A tyrosine sits in the middle of this site on a bacterial RrF2 family transcriptional regulator, with a histidine nearby and a scattering of lysines and arginines around it. The binder is a helical minibinder of 76 residues. All structures and binding outcomes here are computed predictions, and none comes from an experiment.

Target sequence: MRLSTRGRYGMRVLLELALNYGKGPISVKEISKKQGLSKGYVEHIIVALQKAGIVKTIRGKEGGCSLAREPAKISVAEALNVLEGPLSPVECIEDIRLCRRVKVCAVRDVWVGLKTTIENFLRSITLADLVKIHREKIGSEQILMYYI

Starting binder: GLDRDARRLSRALRSAKRRIKRAKRKGETRKAERLADWEEVFKYALQDFKKALKKGDRQAVRISLDQAEAALRKLQ

This is the structural model for those sequences.
Amino acid sequence: MRLSTRGRYGMRVLLELALNYGKGPISVKEISKKQGLSKGYVEHIIVALQKAGIVKTIRGKEGGCSLAREPAKISVAEALNVLEGPLSPVECIEDIRLCRRVKVCAVRDVWVGLKTTIENFLRSITLADLVKIHREKIGSEQILMYYI
Amino acid sequence: GLDRDARRLSRALRSAKRRIKRAKRKGETRKAERLADWEEVFKYALQDFKKALKKGDRQAVRISLDQAEAALRKLQ
């Protein structure tokens, strides 16, 4: 299983939105600058997230982007499903026609178990958890700068 | 200069599109998917780079060029 650039970069965009949640909308230009992603690519990601109801956009001078829900209410599983589609270790889990031995394939049962484990793990992590991890890293850097 | 970079990157995009078509014809599904994934990033970065050059927006030029170069390294 491999995460695409859309999944990886999309999660960085979502982290920026989560960090800014409650402070008003943030512009695509600001996200682009902070994450080092081109404006056009950020806009491309935002369109997908907006269609899925994860992000909302606000037009006008005071406009920009924000999460449509609290970061604590958006799991990484939901976000990655929008950005990547279904996550599966092997193709035959998602389409029974790909495995002619599906009824007798003990190995397929192992892959289904792995898929379920991955989904449960990702469902347990929210965008708020990512914000917490990020802030802990910044806090550590500030402590180091203080002693230097 | 940067005009030369824009021409070079435009040629690289056309090359990437041909490689993706070739991979699809050969049934190399994983290769085609990987290349298409990075081509998408590259395409948007290149578009932004050209826009930023016309506007003289130095920050946008830096961001878009850096992203285009990074994506190009993955396409090779």
């Amino acid at each position: 299983m491999r995460l695409s650039t859309r999944g990886r970069y999309g999660m960085r965009v979502l982290l920026e939105l989560a960090l800014n949640y409650g402070k008003g909308p943030i512009s695509v230009k600001e996200i682009s600058k902070k994450q080092g992603l081109s404006k056009g690519y950020v806009e491309h990601i935002i369109v997908a997230l907006q269609k899925a109801g994860i992000v909302k956009t606000i037009r006008g001078k005071e406009g920009g982007c924000s999460l449509a829900r609290e970061p604590a209410k958006i799991s990484v599983a939901e976000a990655l499903n929008v950005l990547e589609g279904p996550l599966s270790p092997v193709e035959c889990i998602e389409d029974i026609r790909l495995c002619r031995r599906v009824k007798v394939c003990a190995v397929r049962d192992v892959w289904v178990g792995l898929k379920t484990t991955i989904e449960n793990f990702l469902r347990s992590i929210t965008l708020a958890d990512l914000v917490k991890i990020h802030r802990e890293k910044i806090g550590s850097e500030q402590i180091l700068m203080y002693y230097i | 200069g940067l005009d030369r970079d824009a021409r070079r990157l435009s040629r690289a995009l056309r090359s990437a599109k041909r490689r993706i078509k070739r991979a699809k014809r050969k049934g190399e599904t994983r290769k085609a998917e990987r290349l298409a994934d990075w081509e998408e990033v590259f395409k948007y970065a290149l578009q932004d780079f050209k826009k930023a050059l016309k506007k003289g927006d130095r920050q946008a030029v830096r961001i878009s060029l850096d992203q285009a170069e990074a994506a190009l390294r993955k396409l090779q």

That tyrosine is the target's Y41, and the histidine is H44. In the starting design, the binder's second helix lays D37 and W38 against target T5, E40 against R6 and H44, V41 and Y44 against Y41, and D48 against S38 and K39. The binder's third helix uses Q59, I63 and Q67 to cover target K33 and the loop from G36 to S38.

Q: Does I63W make the starting design bind more tightly or more loosely?

A: Neither; it is predicted to bind about as well. The tryptophan stays against target K33 and G36, leaves L37 and adds a hydrogen bond to S32. Losses elsewhere, including the contact of binder Q59 with target K33, may offset that gain. The starting design stays.

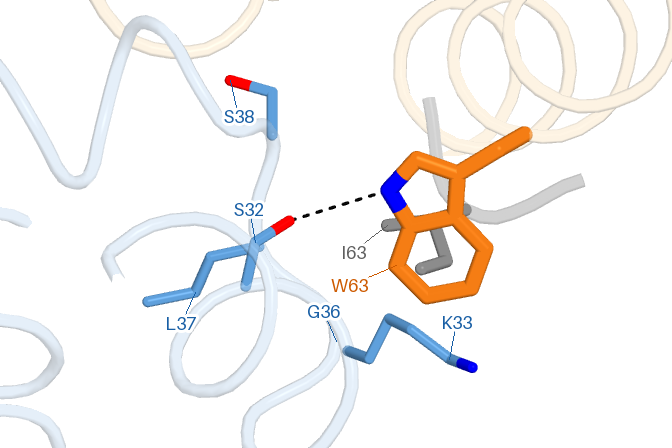
I63W beside target S32, K33 and G36 to S38, with the old side chain gray, the new one orange and target residues blue. Dashes in these pictures mark polar contacts in a single prediction; only those that persist from model to model count as bonds in the text.

Q: Does binding survive D37N/E40I/D48L intact?

A: No, predicted binding weakens sharply, and the binder cannot be placed with confidence. Before the change, these second-helix acids hydrogen-bond to target T5, H44 and the K39 backbone, and E40 forms a salt bridge with target R6. Removing their charges together plausibly undoes this polar network, though no single mutation can be blamed.

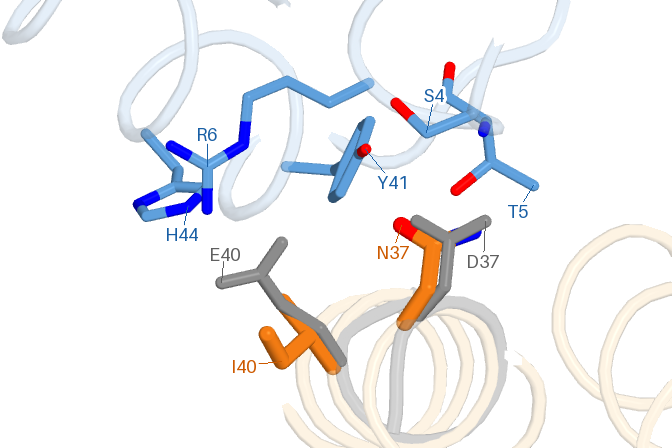
D37N and E40I laid onto the earlier design's pose, near target T5, R6 and H44.

Q: Is E40K an improvement over the starting design?

A: Yes, a predicted improvement, and it becomes the best design so far. The lysine still rests against target H44, but gives up the glutamate's hydrogen bond to it and the salt bridge with target R6. These contacts do not explain the gain.

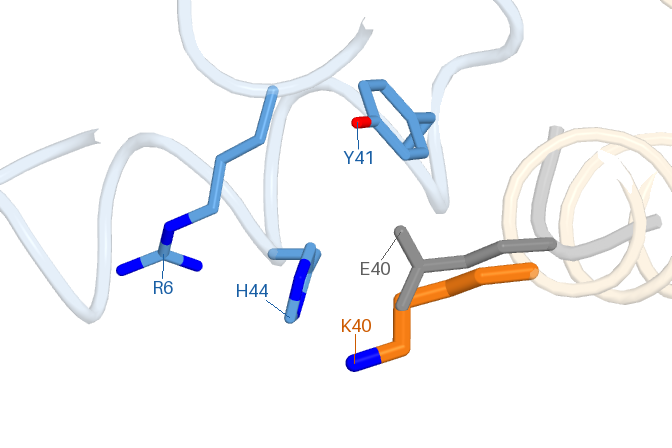
E40K with target R6, Y41 and H44.

Q: Does W38Y/Q59E/I63W bind more tightly or more loosely than the best design so far?

A: More tightly, by prediction, and all three mutations carry forward. Where the glutamine only touches target K33, E59 forms salt bridges with K29 and K33. Y38 keeps its contact with target T5 and trades Y9 for a hydrogen bond to R8. W63 hydrogen-bonds to target S32 and the L37 backbone, while binder Q67 loses its hydrogen bonds to S38. Since I63W alone makes little difference to the starting design, the gain may depend on its companions.

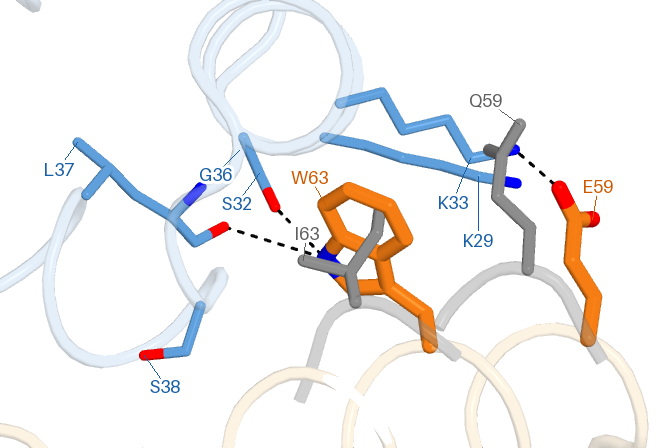
I63W and Q59E with target K29, S32, K33 and L37.

Q: Does binding come through E33R/D48N/E59R intact?

A: No, it is predicted to be far weaker, and no reliable pose emerges. Binder E33 only grazes target R2 beforehand, but D48 hydrogen-bonds to the backbone of K39 and G40, and E59 pairs with K29 and K33. The new arginines would face positive target side chains, so repulsion is a likely contributor. The variant is dropped.

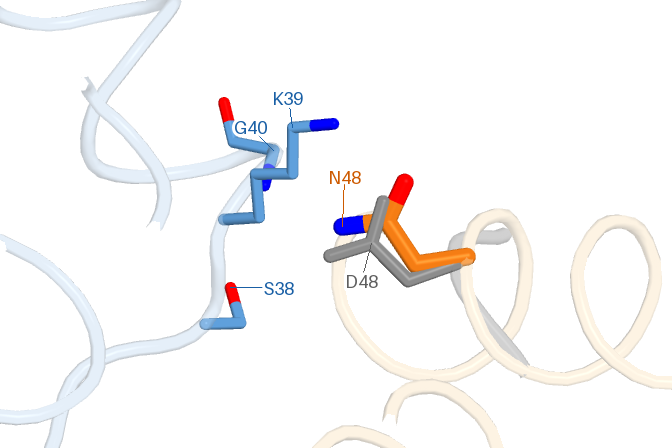
D48N laid onto the earlier design's pose, beside target S38, K39 and G40.

Q: Does E59F improve on the best design so far?

A: No, it is a large step backward in predicted binding. The salt bridges with target K29 and K33 vanish, and the phenylalanine finds no lasting contact in their place. As the only mutation here, it is good evidence that this part of the third helix benefits from a negative charge.

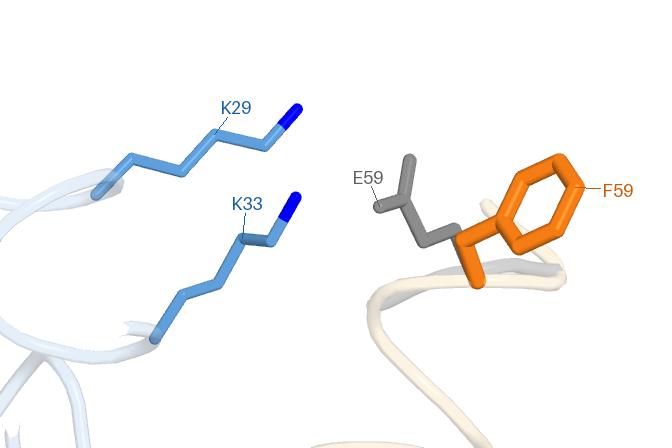
E59F with target K29 and K33.

Q: Does Q67K tighten or loosen binding?

A: Neither; modelled binding is about the same, and Q67 stays. Like the glutamine, the lysine lies along target L37 and S38, and it also reaches G36 and hydrogen-bonds to its backbone. The loop seems to accept either flexible, polar side chain, with no evident reward for the extra bond.

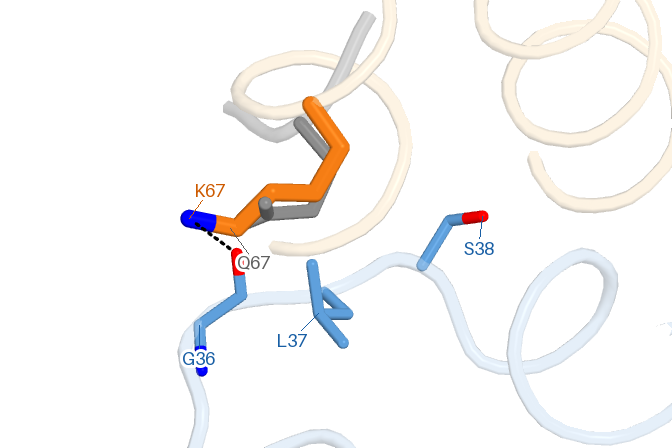
Q67K with target G36, L37 and S38.

Q: Is binding preserved with V41S/Y44A/W63N?

A: No, it falls steeply in the prediction, leaving no trustworthy pose. Beforehand, binder V41 nestles among target T5, Y9 and Y41, binder Y44 covers G40, Y41 and H44, and W63 lies over S32, K33 and G36. Smaller or more polar replacements probably sacrifice much of this buried surface, but their separate costs are unknown. None is kept.

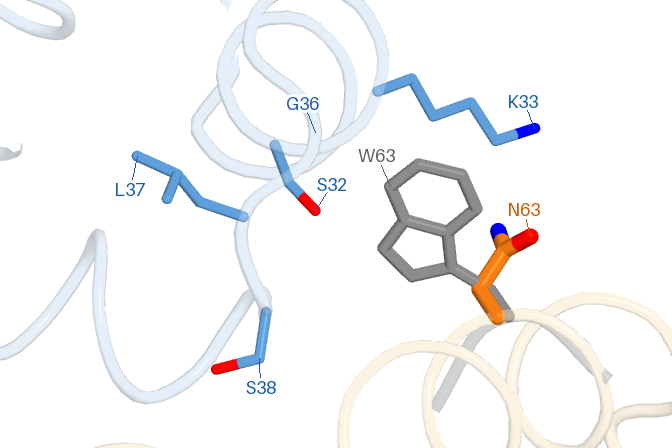
W63N laid onto the earlier design's pose, near target S32, K33, G36 and L37.

Q: Is K40E/V41M/A60D an improvement over the best design so far?

A: Yes, computed binding improves, and this variant takes over. On the third helix, D60 forms a salt bridge with target K39, where the alanine has no stable contact. M41 meets the same target T5, Y9 and Y41 as the valine, perhaps filling the space better. The restored E40 touches target Y41 and, like the lysine in the preceding design, hydrogen-bonds to H44. Credit cannot be divided among the three.

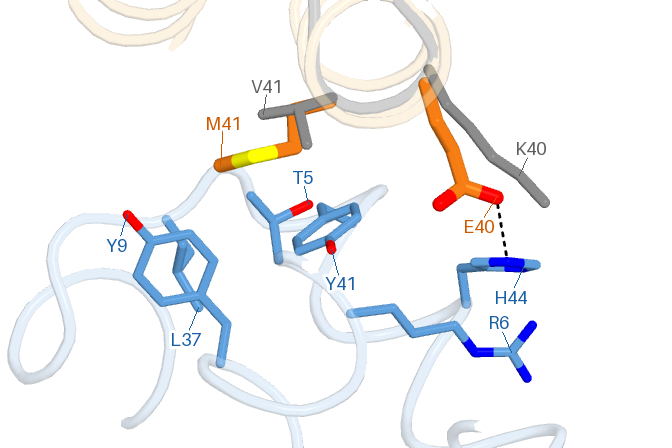
V41M and K40E with target T5, Y9, Y41 and H44.

Q: Does the E39K/F49L/Q67K variant hold the target more tightly or more loosely?

A: Neither; it is expected to bind about equally, and is not carried forward. Binder positions 39 and 49, on the second helix, make no consistent target contact before or after. K67 again adds target G36 to the contacts with L37 and S38, without apparent benefit.

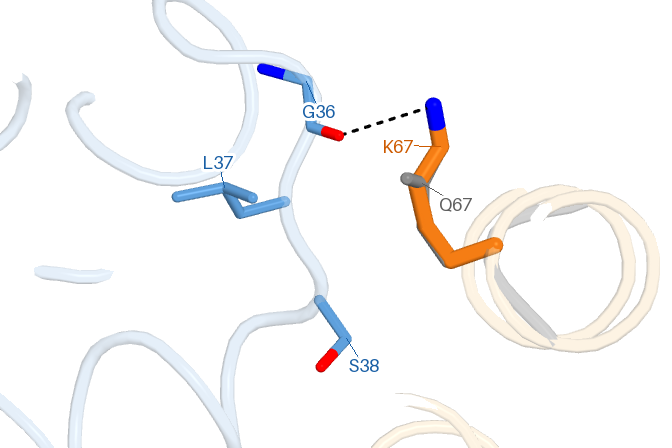
Q67K beside the target loop residues G36, L37 and S38.

Q: Does binding survive E33A/Y38T/E59K intact?

A: No, it is predicted to weaken greatly, so the variant is set aside. All three positions let go of the target: 33 of R2, 38 of T5, and 59 of K29 and K33. Binder D60 also loses its salt bridge, and gains such as a hydrogen bond from binder K74 to target Y9 do not compensate. A lysine facing lysines is a plausible part of the cost.

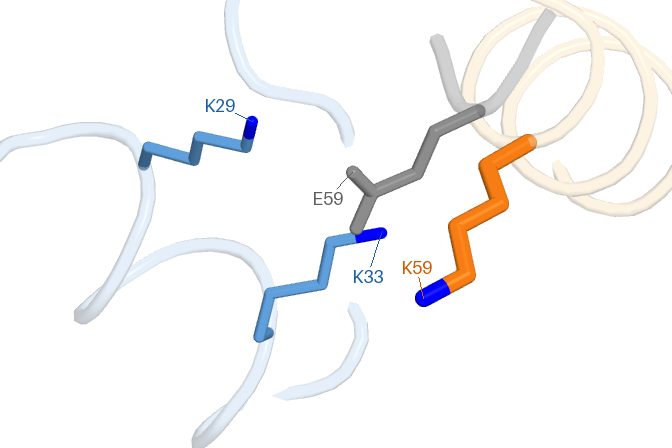
E59K with target K29 and K33.

Q: Is E40Q/Y44M/Q67H an advance on the best design so far?

A: No, it is a large predicted setback. Q40 only brushes target Y41 and H44, while M44 keeps G40 and Y41 but loses H44, so neither hydrogen-bonds to the histidine any longer. H67 gains a hydrogen bond to the target's G36 backbone. Releasing H44 may be the main cost, although the ring at 67 could also contribute.

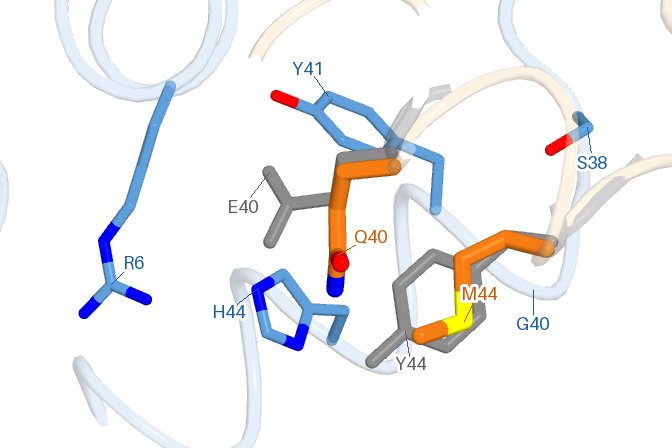
Y44M and E40Q with target G40, Y41 and H44.

Q: Is binding tighter or looser with K43M?

A: Neither; the prediction is about level, and K43 stays. Although it adjoins Y44 on the binder's second helix, this position does not steadily engage the target as lysine or methionine, which probably explains the indifference.

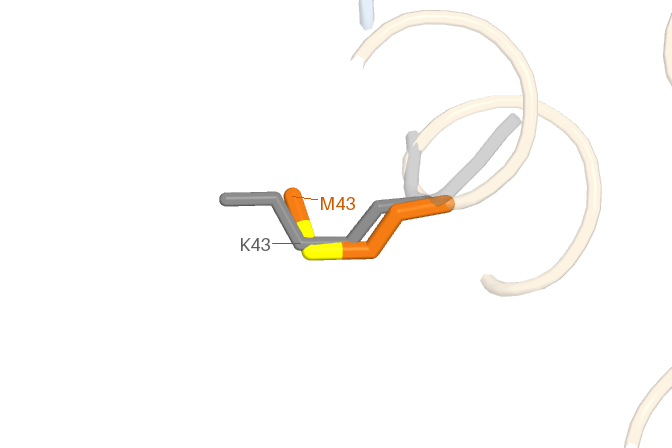
K43M, with no target residue close enough to be drawn.

Q: Does binding remain intact with Q67F?

A: No, modelled binding is much weaker, and the mutation is dropped. The phenylalanine touches target G36, L37 and S38, but binder W63, a helical turn away, loses its hold on S32 and G36, including the hydrogen bond to S32. The rigid ring may crowd the tryptophan out of place. A new salt bridge from binder D60 to target K29 does not make up for it.

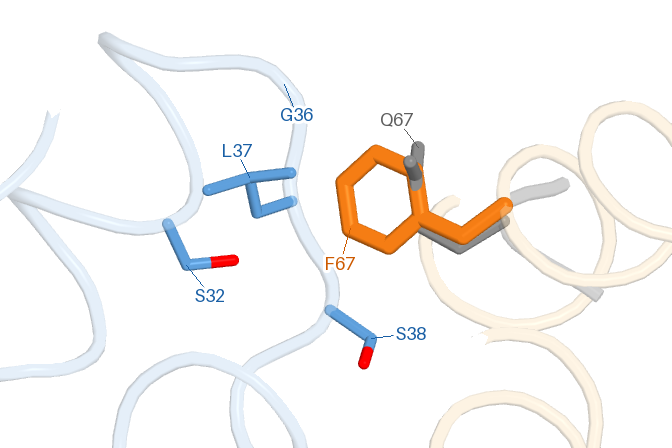
Q67F with target S32, G36, L37 and S38.

Q: Is S10T an improvement over the best design so far?

A: No, it is predicted to be on par, and S10 stays. The position lies on the binder's first helix, where neither serine nor threonine makes a persistent target contact, so the added methyl group presumably has little to act on.

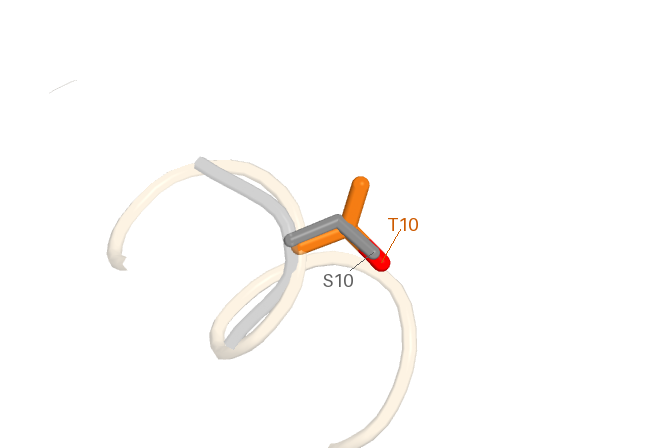
S10T, with no target residue near enough to be drawn.

Q: Does Q67T bind more tightly or more loosely than the best design so far?

A: Neither; its computed binding is comparable, and the glutamine remains. Threonine keeps the same contacts with target L37 and S38, suggesting that a short polar side chain is enough beside this loop.

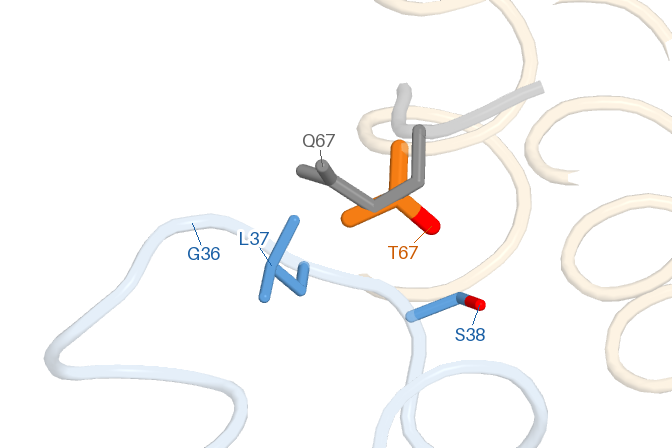
Q67T with target G36, L37 and S38.

Q: Does binding come through E33D/Y38R/E59S intact?

A: No, it is predicted to be far weaker. The mutated positions lose target R2, T5 and the K29 and K33 pair, respectively, and binder W63 loses its hydrogen bonds. Aspartate may be too short at 33, arginine may be unwelcome near target R8, and serine offers no charge to the lysines, but these effects are not separated.

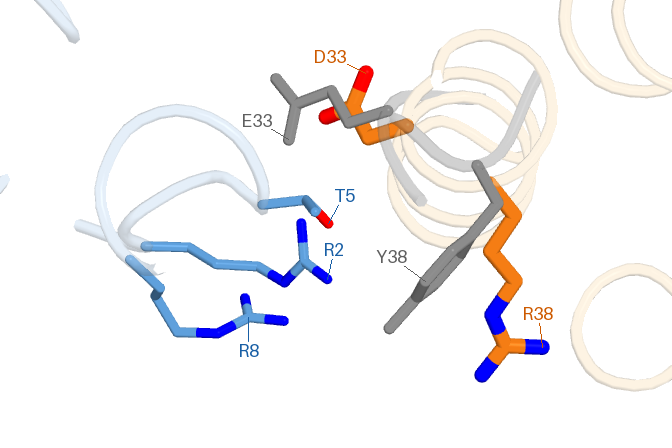
E33D and Y38R with target R2, T5 and R8.

The best design overall carries W38Y/V41M/Q59E/A60D/I63W, with position 40 back at its original glutamate. It is predicted to bind far better than the start, through a confidently modelled interface.

Final binder: GLDRDARRLSRALRSAKRRIKRAKRKGETRKAERLADYEEMFKYALQDFKKALKKGDREDVRWSLDQAEAALRKLQ

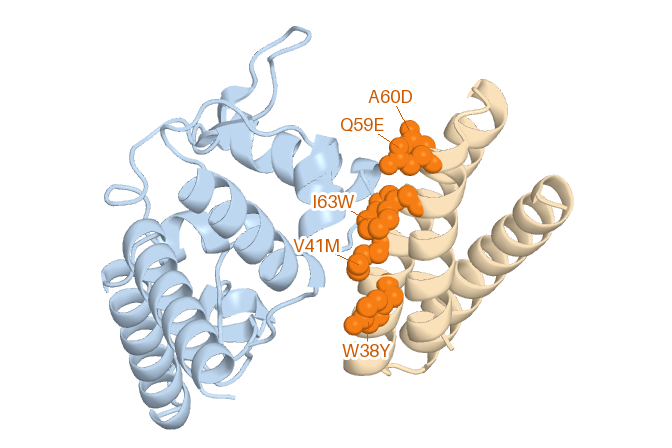
The whole final complex, with the target pale blue, the binder pale orange and side chains that differ from the start as orange spheres.

The predictions favor a binder that surrounds a close-fitting center with acidic side chains. In the center, methionine or valine at binder position 41 meets target T5, Y9 and Y41, an aromatic residue at 38 rests on T5, and tyrosine at 44 both covers Y41 and hydrogen-bonds to H44. Among the acids, glutamate at 59, facing target K29 and K33, has the clearest support. Binder D37 near target R2 and T5, and D48 and D60 near K39, fit the same pattern, though they are changed only in combinations. Position 40 accepts either glutamate or lysine.

Along the target loop, the predictions favor tryptophan at 63 in company with E59, beside a polar residue such as glutamine, lysine or threonine at 67. They argue against phenylalanine at 59 or 67, against removing or reversing several interface acids together, and against shrinking the side chains at 41, 44 and 63 all at once.